Student: The target is Enhancer of rudimentary homolog from Plasmodiidae: MNAGYSDVVLLVQFSRKIESRTFVEYNSLKLALNGICQLYEQAIKENDPSVQRITYNMNDLFLYIDNIQKMTIMLFHQPTWTYKPHDKKWIKQKLVEHIKDQIGQ

The starting nanobody, numbered sequentially like the target, is: QVQLVESGGALVQPGGSLRLSCAASGFTVSKSPIRWYRQAPGKEREWVAGIARYYSATSYEDSVKGRFTISRDDARNTVYLQMNSLKPEDTAVYYCAKPSDDDDDNGPAYWGQGTQVTVSS

Co-folded model of the target and the binder:
Amino acid sequence: MNAGYSDVVLLVQFSRKIESRTFVEYNSLKLALNGICQLYEQAIKENDPSVQRITYNMNDLFLYIDNIQKMTIMLFHQPTWTYKPHDKKWIKQKLVEHIKDQIGQ
Amino acid sequence: QVQLVESGGALVQPGGSLRLSCAASGFTVSKSPIRWYRQAPGKEREWVAGIARYYSATSYEDSVKGRFTISRDDARNTVYLQMNSLKPEDTAVYYCAKPSDDDDDNGPAYWGQGTQVTVSS
Repeated sequence: MNAGYSDVVLLVQFSRKIESRTFVEYNSLKLALNGICQLYEQAIKENDPSVQRITYNMNDLFLYIDNIQKMTIMLFHQPTWTYKPHDKKWIKQKLVEHIKDQIGQ
Repeated sequence: QVQLVESGGALVQPGGSLRLSCAASGFTVSKSPIRWYRQAPGKEREWVAGIARYYSATSYEDSVKGRFTISRDDARNTVYLQMNSLKPEDTAVYYCAKPSDDDDDNGPAYWGQGTQVTVSS
């Protein structure tokens, strides 16, 4: 059975309360970064359910991330068979690279 | 199935304007980045402009900044390239493209057939 681990785990604690902790598994960093964008997009829809068109810039996304209590991306490192943690600063840098790659630079 | 169809290419005088369209089917344009490329006679295909998913973020190759504008119309599922102050060196076949949704590779995976733009005095 090949379904036993994921290459990437996103750990999020939305507020100071421990029960606001959750995790989401992804098969790649690209998918995890898209998932972070989707978390923000869902928050926009929840705040204003009448929104027909979602648009935001990188600064808006970074402010959303800053308001989250904790956010960590865990990358699977096969040589050590462990997950390596990466914080919000690293995540923001990867989001910039991700958007640049998406638009073709 | 993903399909991209370019249109709007024409013969135009230097200083003129054109608007190119990239009509998409098989996916929602707001959920994918879209890019424009061009290929002049005897040259390699080169990136011109891109627009991010959901973002208003855009980027342009240096020689077209201030002259070209990429935009998206979600109601028509179409991306546009507005080209102003056209120069003879803008003569090329223009293509729109998108990356794969499933791969870590953000390189172009789907292409249109292209539309010819000719700028001639």

All structures and binding outcomes here are computed predictions, not measurements.

Binder Ala57, in CDR2, only grazes target Ile103. What happens to binding in the A57Y variant?

Tutor: It is predicted to go up, so this becomes the reference. Tyr57 lies against target Ile99, Lys100, Ile103 and Gln105 and hydrogen-bonds to Gln105. The ring probably covers helix surface that alanine cannot reach.

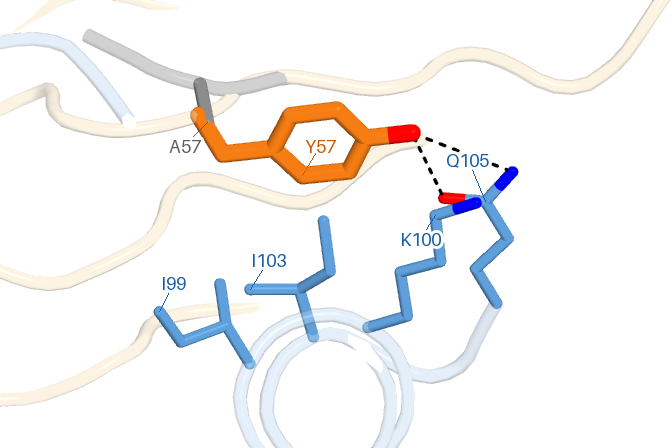
A57Y is shown with the old side chain gray, the new one orange, and target Ile99, Lys100, Ile103 and Gln105 blue. These views use one predicted model apiece and draw its polar contacts as dashes; the text counts only contacts that most of the models share.

Student: Binder Tyr55 brushes target Thr55 and Tyr56. Would Y55A be worth keeping?

Tutor: Yes, predicted binding improves, and it joins the reference. Alanine keeps those light contacts, so the ring may be needless bulk. Elsewhere, target Lys30 trades contact with binder Asn106 for a hydrogen bond to binder Asp104's backbone.

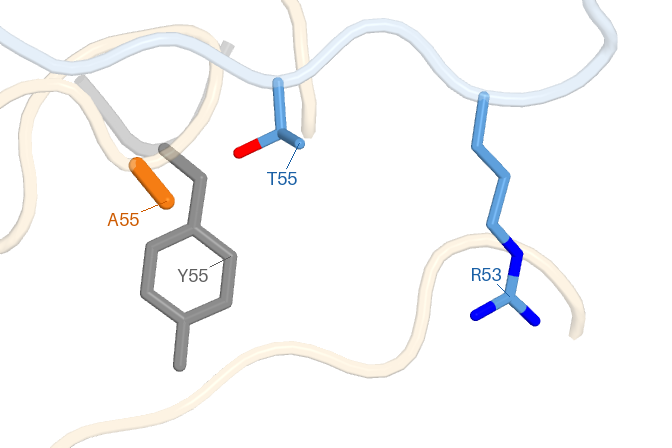
Y55A appears beside target Arg53 and Thr55.

Student: Binder Tyr54 rests against target Glu41, Ile54 and Tyr56, and its backbone hydrogen-bonds to Thr55 and Tyr56. Will the target be bound less tightly after Y54R?

Tutor: Yes, less tightly in the model. Arginine adds a salt bridge to target Glu41 but loses the backbone bond with Tyr56. The charge pair apparently cannot replace the ring and that bond.

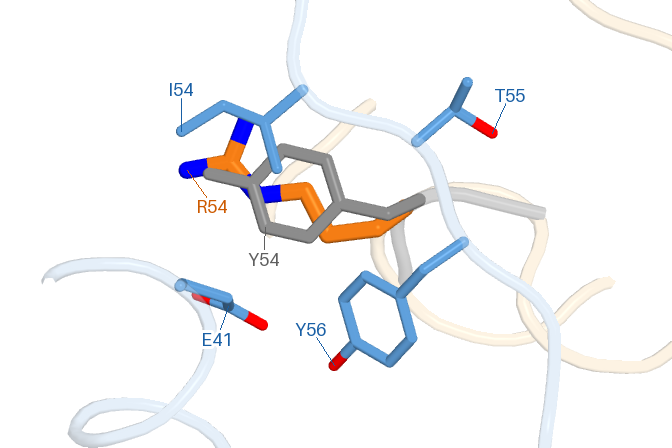
Y54R is drawn with target Glu41, Ile54, Thr55 and Tyr56.

Student: Binder Ser56 touches target Tyr56 and pairs backbone to backbone with Tyr56 and Met58. Does the S56R variant bind more tightly than the reference?

Tutor: No, predicted binding is weaker. Arginine keeps the pairing and adds a salt bridge to target Glu41, hydrogen bonds and packing, so the contacts do not explain the decline.

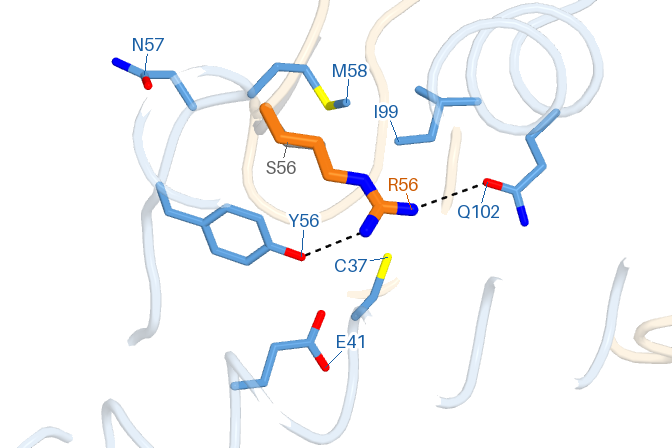
S56R sits among target Glu41, Tyr56, Met58 and Gln102.

Student: Binder Asn106, in CDR3, contacts target Asp101 and Gln102, hydrogen-bonding to Asp101. What happens with N106D?

Tutor: Predicted binding stays put, and so does the reference. A new salt bridge to target Lys30 may be offset by repulsion from Asp101 and the loss of binder Asp104's bond to that lysine.

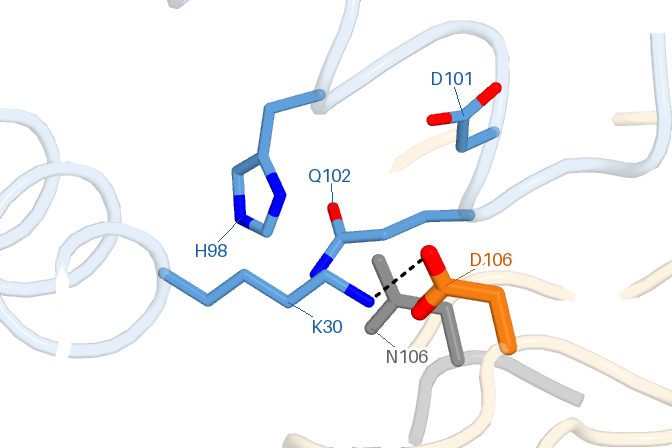
N106D appears with target Lys30, Asp101 and Gln102.

Student: Binder Pro99, in CDR3, scarcely reaches target Gln102. Is P99S worth adopting?

Tutor: Not especially; computed binding barely changes, so it is left out. Serine hydrogen-bonds to the backbone of target Gln102, perhaps merely replacing a bond to water.

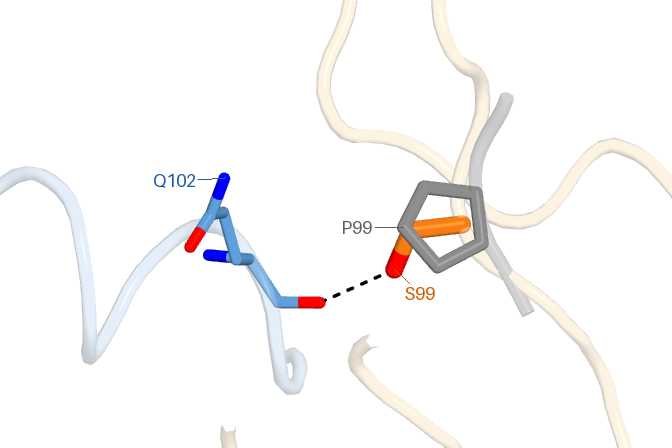
P99S is shown beside target Gln102.

Student: Y54I and N106D together alter the binder's ring beside target Glu41 and its amide beside Asp101. Is the target held less tightly?

Tutor: No, about equally tightly in the prediction, and neither is kept. Binder Ile54 gives up the backbone bonds but settles against target Tyr56, Met58 and Ile99, where hydrophobic packing may compensate. Binder Asp106 again meets both attraction and repulsion.

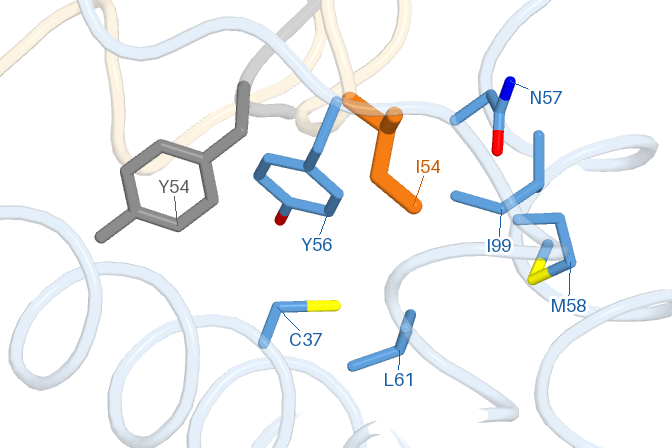
Y54I is shown near target Tyr56, Met58 and Ile99, with the old binder laid onto the new pose.

Student: Binder Arg53 forms a salt bridge with target Glu41, while binder Tyr57 now covers target Met58 as well as the helix. Does R53N with Y57F bind more tightly than the reference?

Tutor: No, modelled binding is far weaker, and the pose shifts. The asparagine bonds to target Gln102, while the phenylalanine moves toward Tyr56 and Asn57. Losing the salt bridge or the hydroxyl's bond to target Gln105 could each matter.

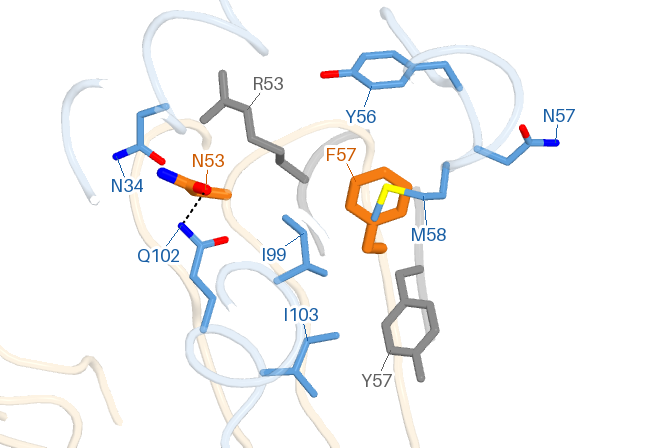
R53N and Y57F appear with target Tyr56, Asn57, Met58, Ile99 and Gln102.

Student: Binder Ile34, in CDR1, has no stable target contact, and Pro99 just skims target Gln102. What happens with I34M plus P99K?

Tutor: Binding is expected to rise, and both enter the reference. Binder Lys99 leans on target Gln102, and binder Asp104 gains contact with target Leu31. Binder Met34 still makes no lasting contact but might adjust the loops from within, so neither mutation earns sole credit.

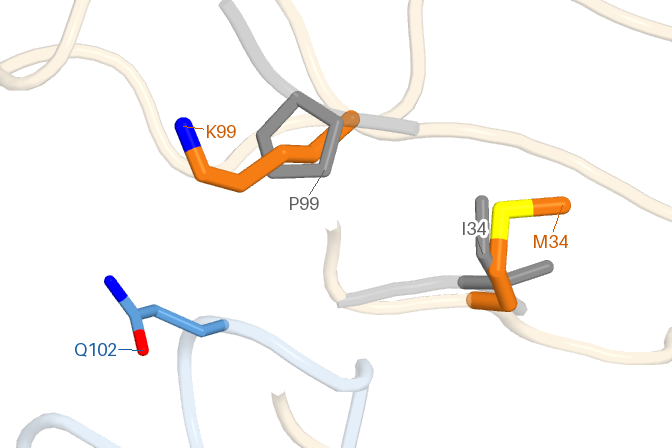
I34M and P99K are drawn with target Gln102.

Student: R53Y and Y57W replace the binder's partners for target Glu41 and Gln105. Would that pair be worth keeping?

Tutor: No, predicted binding declines sharply. Binder Tyr53 makes only a backbone bond to target Gln102, and the tryptophan reaches just target Met58 and Ile99. The missing salt bridge and reduced helix coverage are both plausible causes.

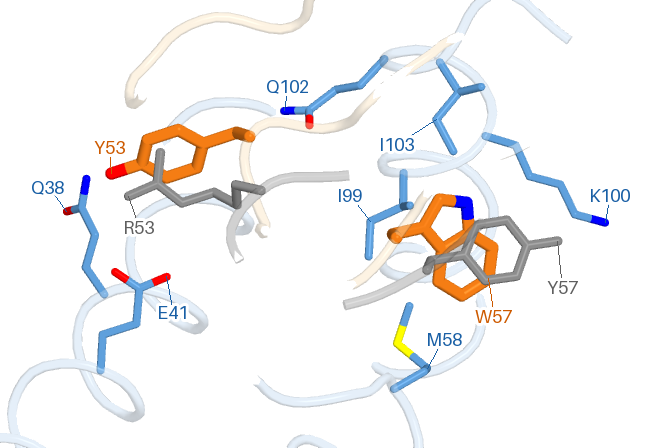
R53Y and Y57W appear with target Glu41, Met58, Ile99 and Gln102.

Student: Binder Arg35, in CDR1, hydrogen-bonds to the backbone of target Asp101 and Gln102 and touches Ile103 and Gly104. Binder Ser56 pairs with target Tyr56 and Met58. Will R35P with S56R loosen binding?

Tutor: Yes, greatly, by prediction, and no reliable pose emerges. S56R was already unfavorable alone, and proline cannot donate arginine's hydrogen bonds, which probably compounds the loss.

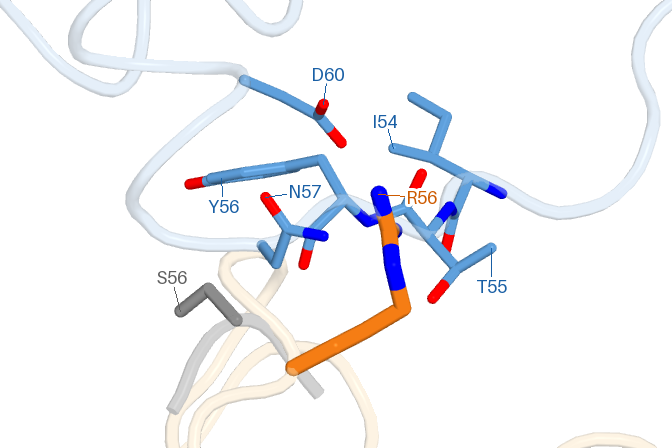
S56R is shown near target Thr55, Tyr56 and Asn57, with the variant laid onto the earlier design's pose.

Student: Binder Gly50 lightly touches target Ile103, and binder Asn106 bonds to target Asp101. Does G50E with N106D bind more tightly than the reference?

Tutor: No, computed binding is much weaker, and the binder cannot be placed with confidence. Since N106D alone was about neutral, suspicion falls on G50E, which may force a bulky charge against a hydrophobic residue.

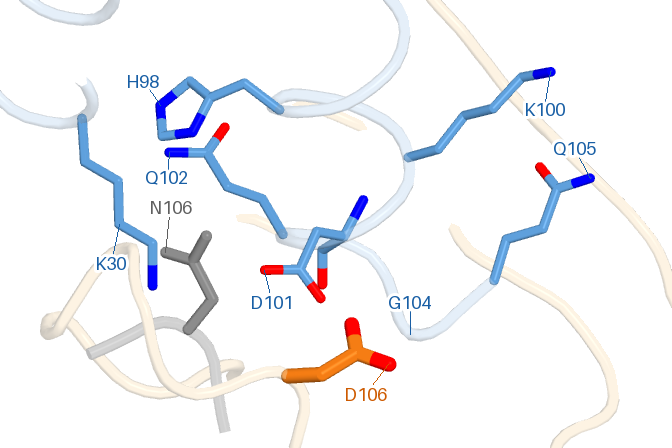
N106D is shown near target Lys30 and Asp101, with the variant overlaid on the earlier design's pose.

Student: Binder Tyr54 spans target Glu41, Ile54 and Tyr56. What happens with Y54N?

Tutor: Predicted binding falls steeply. Asparagine still touches target Ile54 and Tyr56 but loses Glu41 and both backbone bonds, and binder Tyr57 loses its bond to target Gln105. Unlike isoleucine, this polar residue seems to offer nothing in return.

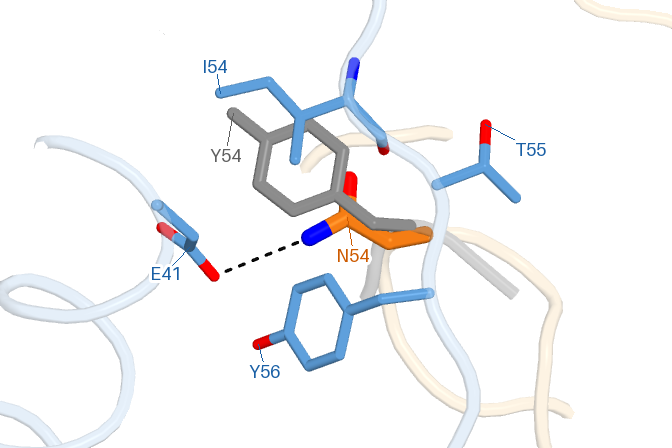
Y54N appears with target Glu41, Ile54, Thr55 and Tyr56.

Student: Binder Ile51 grazes target Ile103, and binder Lys99 rests on target Gln102. Would I51Y with K99L be worth adopting?

Tutor: No, modelled binding declines greatly. Leucine retains the contact with target Gln102, and the tyrosine only brushes Gln102 and Ile103. Binder Tyr54, Tyr57 and Asp104 each lose a hydrogen bond, suggesting that one or both mutations disturb the loops.

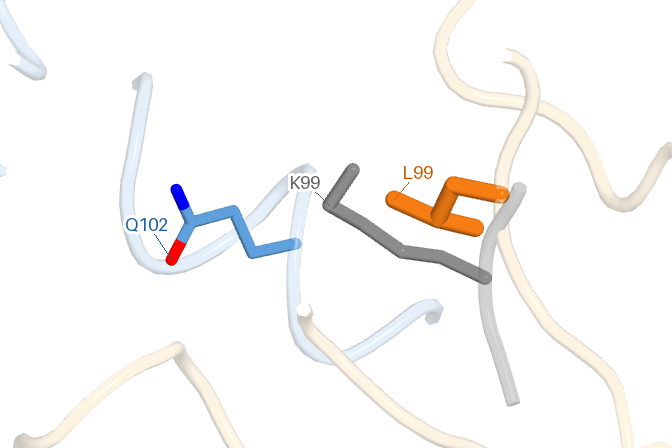
K99L is drawn beside target Gln102.

Student: Binder Tyr57 covers target Met58, Ile99, Lys100 and Ile103 and bonds to Gln105. Will the target be bound less tightly after Y57M?

Tutor: Yes, far less tightly in the model. Methionine retains only target Ile99 and Lys100, and binder Ser56 loses its backbone bond to target Met58. A flexible hydrophobic chain seems a poor substitute for a broad ring with a hydroxyl.

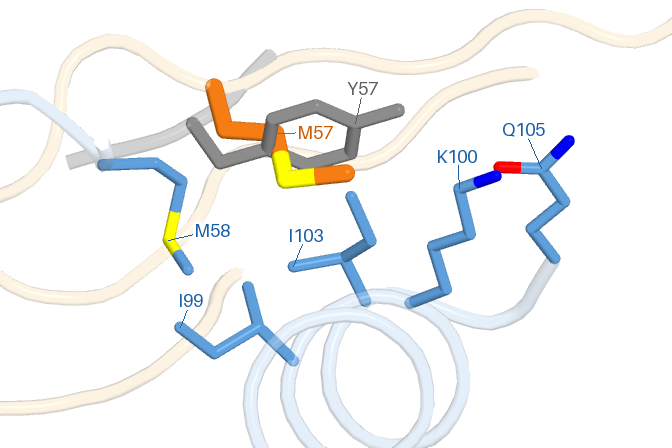
Y57M sits among target Met58, Ile99, Lys100, Ile103 and Gln105.

Student: Binder Tyr54 lies along the target's Ile54 to Tyr56 loop, and binder Tyr57 along the target's Ile99 helix. Does Y54L with Y57F bind more tightly than the reference?

Tutor: No, predicted binding is much weaker, with a shifted pose. Leucine touches target Ile54 and Tyr56 without the backbone bonds, and phenylalanine again slides toward Tyr56 and Asn57. The tyrosines may help fix the binder's position, though their effects cannot be separated here.

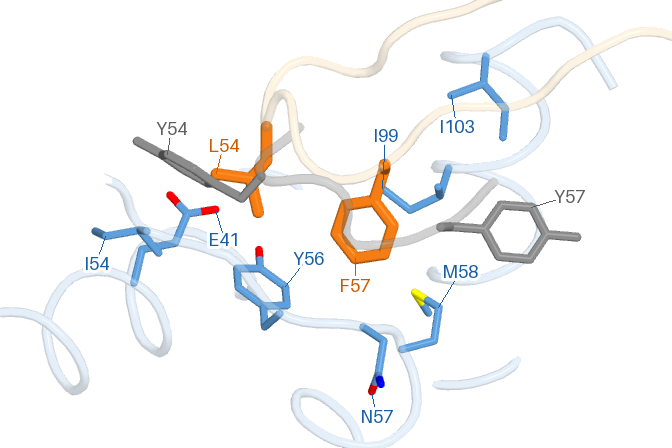
Y54L and Y57F appear with target Ile54, Tyr56, Asn57, Met58 and Ile99.

Student: Binder Pro33, in CDR1, sits against target Gln102. What happens with P33S?

Tutor: Binding is expected to go down. Serine keeps that contact, but binder Asp104 loses its backbone bond to target Lys30. Proline's rigidity may help organize the loops.

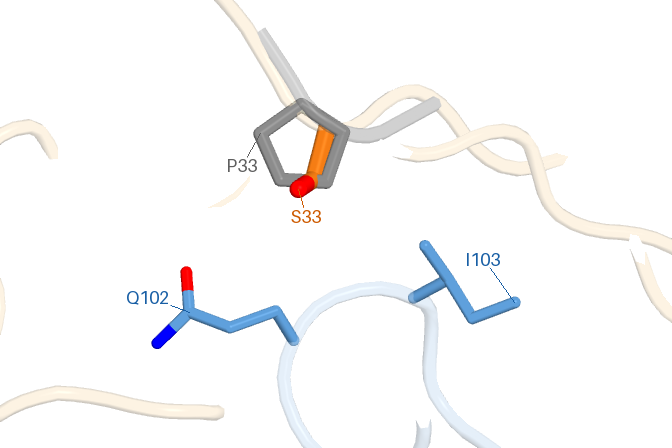
P33S is shown with target Gln102 and Ile103.

Student: Binder Arg53 pairs with target Glu41, and binder Ser56 with the backbone of target Tyr56 and Met58. Would R53Y with S56G be worth keeping?

Tutor: No, computed binding drops sharply, leaving no trustworthy pose. Tyrosine removes the charge and glycine may loosen CDR2, but either explanation is tentative.

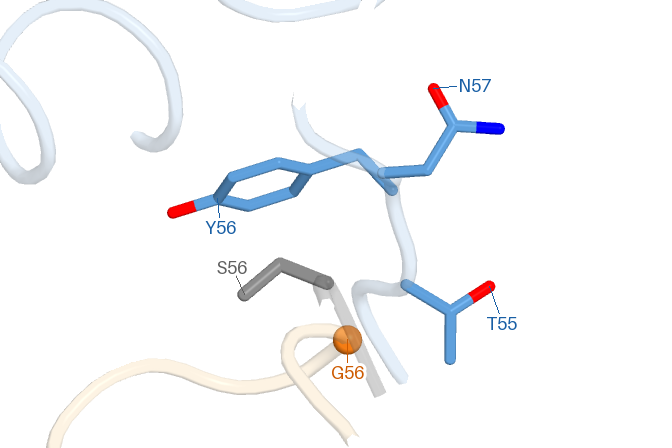
S56G appears beside target Thr55, Tyr56 and Asn57.

Student: Which design comes out best, and what does this target want?

Tutor: The best carries I34M, Y55A, A57Y and P99K. It has a confidently modelled interface and is predicted to bind far better than the start: QVQLVESGGALVQPGGSLRLSCAASGFTVSKSPMRWYRQAPGKEREWVAGIARYASYTSYEDSVKGRFTISRDDARNTVYLQMNSLKPEDTAVYYCAKKSDDDDDNGPAYWGQGTQVTVSS

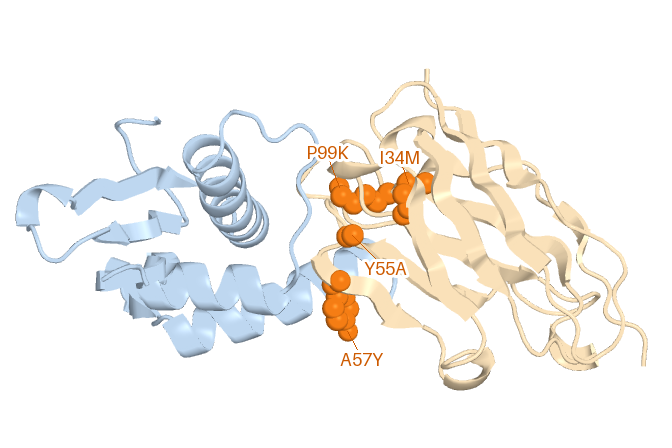
The final complex shows the target pale blue, the binder pale orange and the changed side chains as orange spheres.

The predictions favor a binder whose CDR2 grips both the target's Ile54 to Met58 stretch and its last helix. On the binder, that means tyrosine at 57 for packing and a hydrogen bond, and small residues at 55 and 56, with Ser56 pairing backbones. Tyrosine suits 54, although isoleucine is tolerated alongside N106D. They also favor keeping binder Arg53 opposite target Glu41, and binder Arg35 and Trp47 against the target's C-terminal backbone, though none is changed in isolation. Binder Pro33, a small residue at 50, and the Met34 and Lys99 pair complete the picture.

They disfavor replacing binder Tyr57, putting arginine or asparagine at 54, and putting arginine at 56. An extra salt bridge or hydrogen bond does not by itself promise tighter predicted binding.